The target is Activator of Hsp90 ATPase homologue 1/2-like C-terminal domain-containing protein, from Tessaracoccus.

Target sequence: MQTADPAADLTNLEVSLAVHKPLADVWSALMTPPGNEALLGTGGRLGSKGDDWRATDGSYGVTRSFHPMEQIRFSWHADGEAPRTVVDLRLSDQDGHTRLDLAQDRLPVDADLDALSSHWEDALTRLADLA

Starting nanobody, numbered sequentially along the chain: QVQLVESGGGLVQAGGSLRLSCAASGSIDSIKGMGWYRQAPGKERELVAAITSDGSTEYADSVKGRFTISRDNAKNTVYLQMNSLKPEDTAVYYCNFGISRRSGPFSYTQNYWGKGTPVTVSS

Nothing here is measured; every structure and every effect on binding is a model's prediction.

## Mutant 1

Q: Does binding survive leucine in place of Gly98 and valine in place of Thr109, both in the binder's CDR3?

A: Yes, and predicted binding improves, so this becomes the working design. Val109 keeps the backbone hydrogen bond with target Glu14, position 98 still lacks steady contact, and framework Trp113 gains a hydrogen bond to target Thr11. Valine's preference for strands may help, though neither mutation is tested alone.

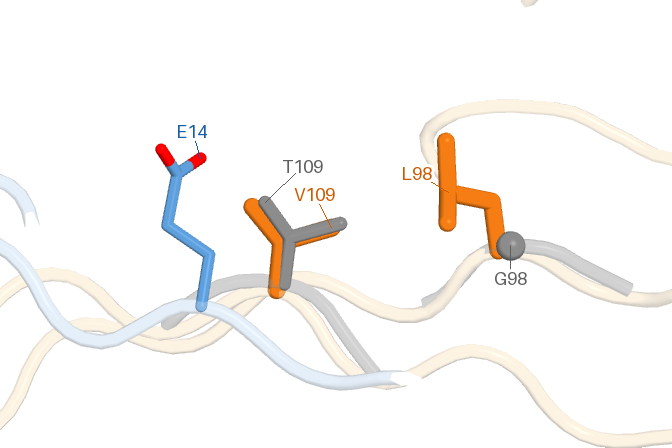
Val109 and Leu98 with target Glu14, showing old side chains in gray, new ones in orange and the target in blue. These views use one predicted model apiece and draw its polar contacts as dashes; only those that persist from model to model count as bonds in the text.

## Mutant 2

Q: Does the CDR3 mutant with aspartate in place of Tyr108 and tyrosine in place of Asn111 lose affinity?

A: Yes, predicted affinity falls sharply, and no reliable complex emerges. In the working design, Tyr108 hydrogen-bonds to target Glu121, while Asn111 bonds through its backbone to target Thr11 and Asn12. Aspartate may repel Glu121, and tyrosine may be too bulky at 111.

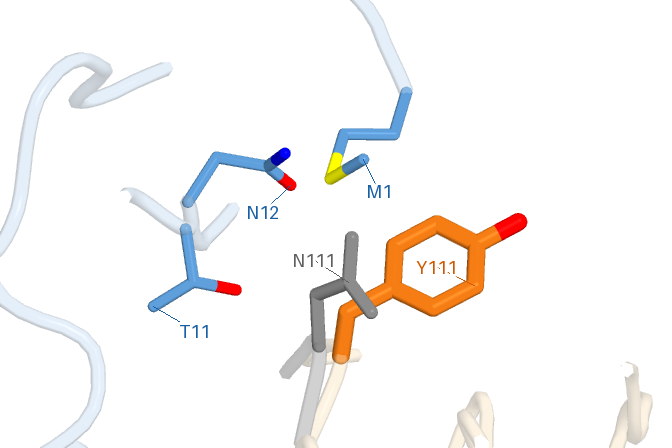
Tyrosine at 111, overlaid on the working design's pose, with target Met1, Thr11 and Asn12.

## Mutant 3

Q: Do isoleucine in place of Ser107 and glutamine in place of Asn111 render the binder less effective?

A: Yes, far less effective in the prediction. Ile107 retains backbone pairing with target Ser16, but Gln111 loses the bonds to target Thr11 and Asn12. Framework Gln1 and Trp113 also lose contacts, suggesting that the longer amide unsettles its surroundings.

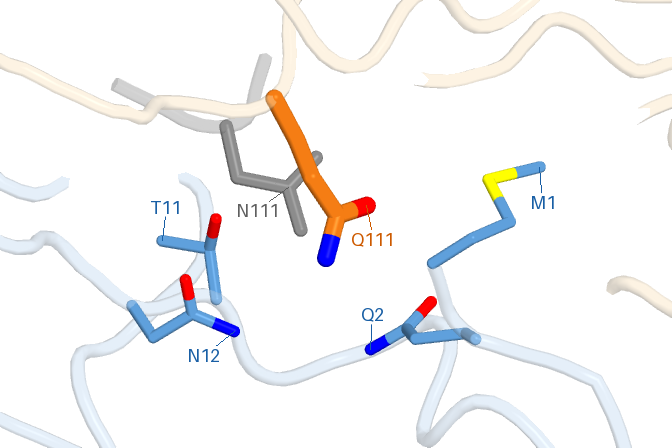
Glutamine at 111 with target Met1, Gln2, Thr11 and Asn12.

## Mutant 4

Q: Does binding withstand phenylalanine in place of both Tyr108 and Tyr112 in CDR3?

A: No, predicted binding weakens greatly, and the binder's placement becomes uncertain. Phe108 lacks the hydroxyl that bonds to target Glu121, while Phe112 keeps the ring that originally rests against target Leu113. These contacts alone do not explain so large a loss.

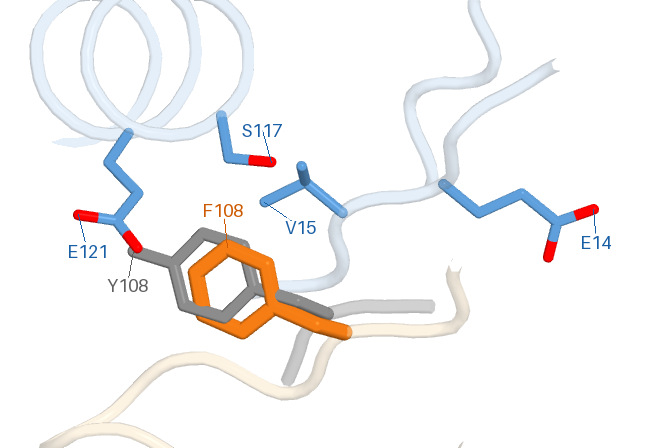
Phenylalanine at 108 with target Val15, Ser117 and Glu121.

## Mutant 5

Q: Does the binder lose affinity with isoleucine in place of Phe106, glycine in place of Ser107 and phenylalanine in place of Tyr112?

A: Yes, much predicted affinity is lost, leaving no dependable pose. The original Phe106 lies against target Val15, Leu17, Glu121 and Leu124. Isoleucine may fit poorly there, and glycine may loosen the backbone paired with target Ser16.

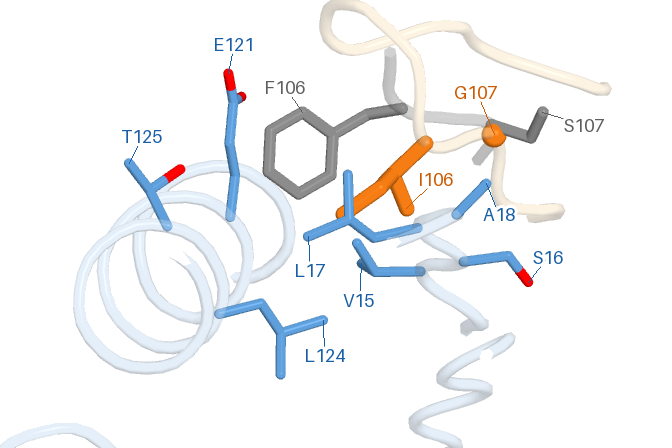
Ile106 and Gly107, overlaid on the working design's pose, with target Ser16, Leu17 and Glu121.

## Mutant 6

Q: Do aspartate in place of Ser107 and serine in place of Tyr112 make the binder less effective?

A: Yes, much less effective by prediction, with no clear binding arrangement. Serine probably covers target Leu113 poorly compared with tyrosine, and aspartate, a weak strand former, may disturb pairing with target Ser16.

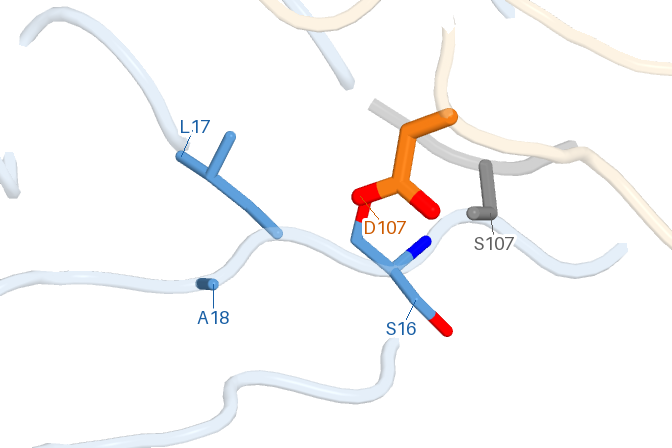
Aspartate at 107 with target Ser16, Leu17 and Ala18.

## Mutant 7

Q: Does binding survive histidine in place of Ser107, methionine in place of Gln110 and tyrosine in place of Asn111, all in CDR3?

A: No, modelled binding weakens severely, and the new contacts are uncertain. Methionine cannot reproduce Gln110's hydrogen bonds to target Leu113, Asp114 and Ser117, though either accompanying mutation could also contribute.

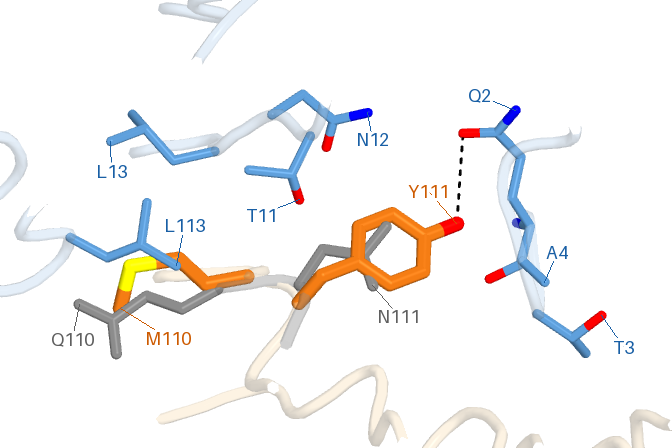
Tyr111 and Met110 with target Thr11, Asn12, Leu13 and Leu113.

## Mutant 8

Q: Does the CDR3 mutant with glycine in place of both Ser103 and Phe106 lose affinity?

A: Yes, computed affinity drops steeply, without a trustworthy pose. Ser103 only grazes target Glu121, so the likelier causes are a floppier loop and the loss of Phe106's packing between the target's strand and helix.

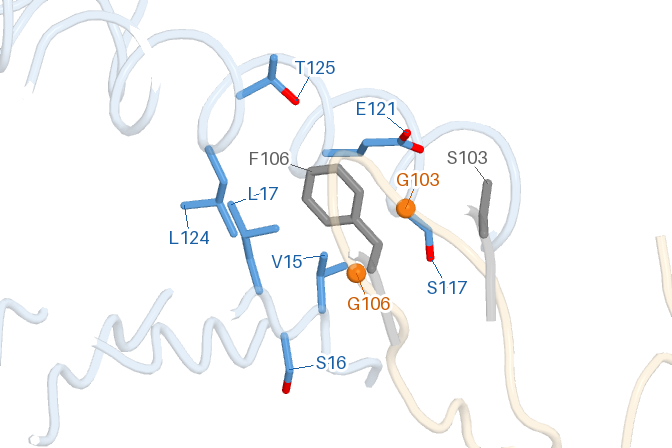
Glycines at 103 and 106, overlaid on the working design's pose, with target Leu17, Glu121 and Leu124.

## Mutant 9

Q: Do isoleucine in place of Val109 and aspartate in place of Asn111 render the binder less effective?

A: Yes, it is predicted to be far less effective and cannot be placed reliably. The original residues pair with the backbone of target Glu14 and Asn12. Added bulk or negative charge may disrupt that pairing.

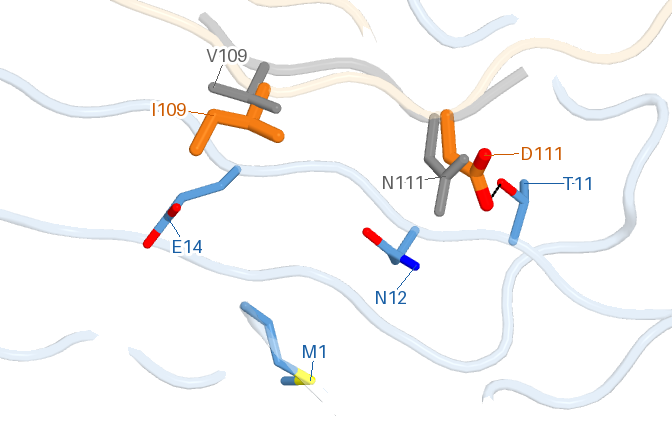
Asp111 and Ile109 with target Thr11, Asn12 and Glu14.

## Mutant 10

Q: Does binding survive lysine in place of Thr52 in CDR2 and arginine in place of Tyr108 in CDR3?

A: Yes, and predicted binding improves, making this the working design. Where tyrosine touches target Val15, Ser117 and Glu121, Arg108 forms salt bridges with Asp114 and Glu121, rests against Ser117 and hydrogen-bonds to Ser118. Binder Ser103 also gains a bond to Glu121. Positive charge plausibly suits this acidic helix, although Lys52, which makes no steady contact, could contribute indirectly.

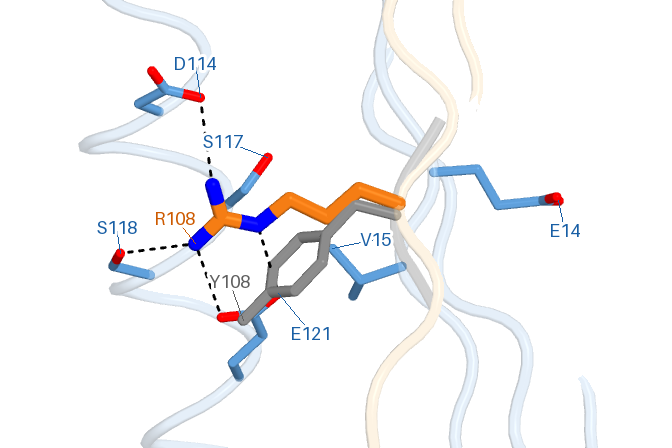
Arginine at 108 with target Asp114, Ser117, Ser118 and Glu121.

## Mutant 11

Q: Does the binder lose affinity with leucine in place of Phe106 and isoleucine in place of Tyr112?

A: No, predicted affinity is roughly preserved, and the working design stays unchanged. Leu106 keeps contact with target Leu17 and Glu121 but loses Leu124, while Ile112 only brushes Leu113. A new backbone bond from binder Pro105 to target Ala18 may offset the losses, which include binder Arg101's salt bridge to target Asp114.

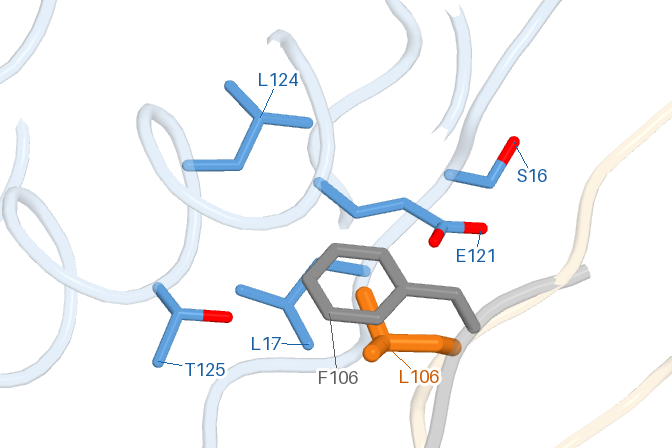
Leucine at 106 with target Leu17, Glu121 and Leu124.

## Mutant 12

Q: Do phenylalanine in place of Ser103 and lysine in place of Arg108 leave the binder less effective?

A: Yes, far less effective in the model. Phe103 loses the hydrogen bond to target Glu121. Lys108 keeps the salt bridge to Glu121 but gives up target Asp114 and Ser118. Lost polar contacts may matter, but the two mutations' effects cannot be separated.

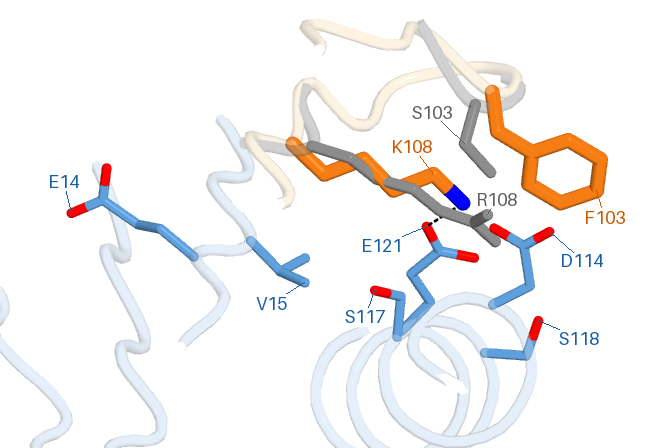
Lys108 and Phe103 with target Asp114, Ser118 and Glu121.

## Mutant 13

Q: Does binding survive leucine in place of Pro105 and asparagine in place of Ser107, both in CDR3?

A: Yes, predicted binding is essentially intact, but neither mutation is carried forward. Leu105 only skims target Leu17, where proline sits snugly. Asn107 preserves the bond with target Ser16, presumably because it runs through the backbone.

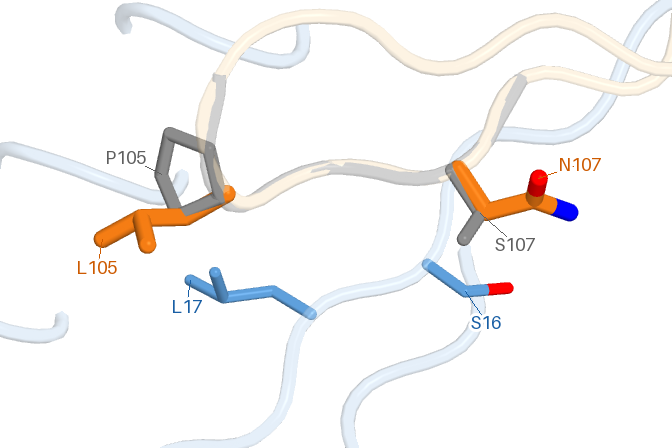
Asn107 and Leu105 with target Ser16 and Leu17.

## Mutant 14

Q: Does the binder lose affinity with aspartate in place of Pro105, leucine in place of Phe106 and serine in place of Arg108?

A: No, it gains predicted affinity and becomes the working design. Asp105 leaves target Leu17 to pair with the backbone of Ala18 and hydrogen-bond to His20. Leu106 still touches target Leu17 and Glu121, while Ser108 trades the salt bridges for contact with target Val15. Longer pairing along the strand may outweigh those lost bridges.

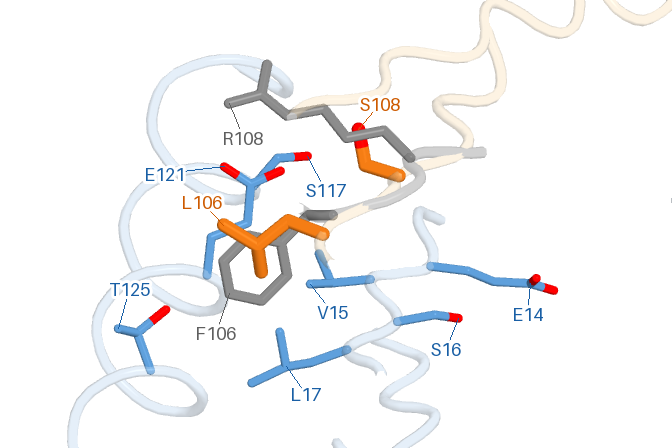
Ser108 and Leu106 with target Val15, Leu17 and Glu121.

## Mutant 15

Q: Do phenylalanine in place of Asp105, asparagine in place of Ser108 and isoleucine in place of Gln110 render the binder less effective?

A: Yes, less effective by prediction. Phe105 keeps the pairing with target Ala18 but loses the His20 hydrogen bond. Ile110 offers only packing where glutamine bonds to target Leu113, Asp114 and Ser117, and framework Gln1 loses bonds too. New bonds from Asn108 to target Ser117 and Glu121 apparently do not compensate.

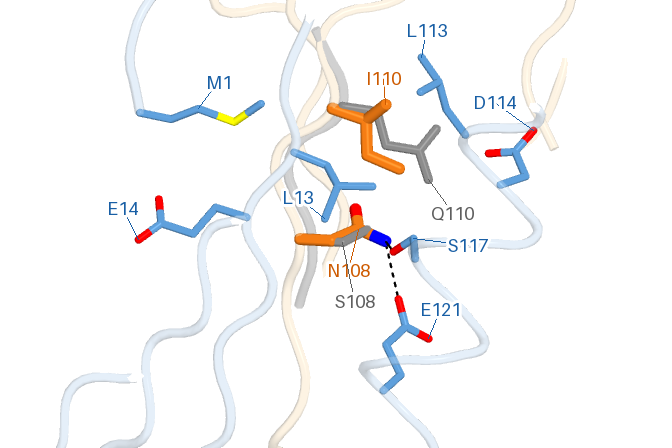
Ile110 and Asn108 with target Leu13, Leu113, Ser117 and Glu121.

## What this target wants

Mutant 14 is the best overall, predicted to bind far better than the start through a confidently modelled interface. It carries Lys52, Leu98, Asp105, Leu106, Ser108 and Val109.

Final sequence: QVQLVESGGGLVQAGGSLRLSCAASGSIDSIKGMGWYRQAPGKERELVAAIKSDGSTEYADSVKGRFTISRDNAKNTVYLQMNSLKPEDTAVYYCNFLISRRSGDLSSVQNYWGKGTPVTVSS

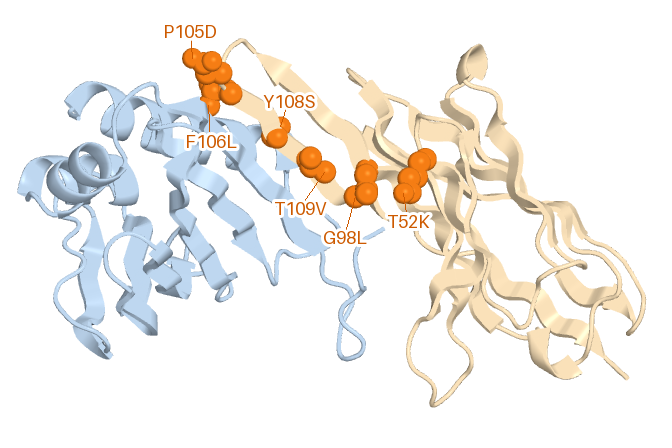
The final complex, with the target pale blue, the binder pale orange and the mutated side chains as orange spheres.

The predictions favor a CDR3 whose backbone at 105, 107, 109 and 111 pairs with target Ala18, Ser16, Glu14 and Asn12. Along this binder stretch, they favor aspartate at 105 to reach target His20, leucine or phenylalanine at 106 against target Leu17, serine or asparagine at 107, and valine at 109. Position 108 accepts arginine or serine, depending on its neighbors. Binder Gln110, Gln1 and Arg101 supply polar contacts around target Asp114, while Tyr112 covers target Leu113.

The predictions argue against replacing binder Asn111, making 110 nonpolar, putting glycine at 106 or 107, or placing an acid at 108. Each warning comes from combined mutations, so the blame on any one position remains an inference.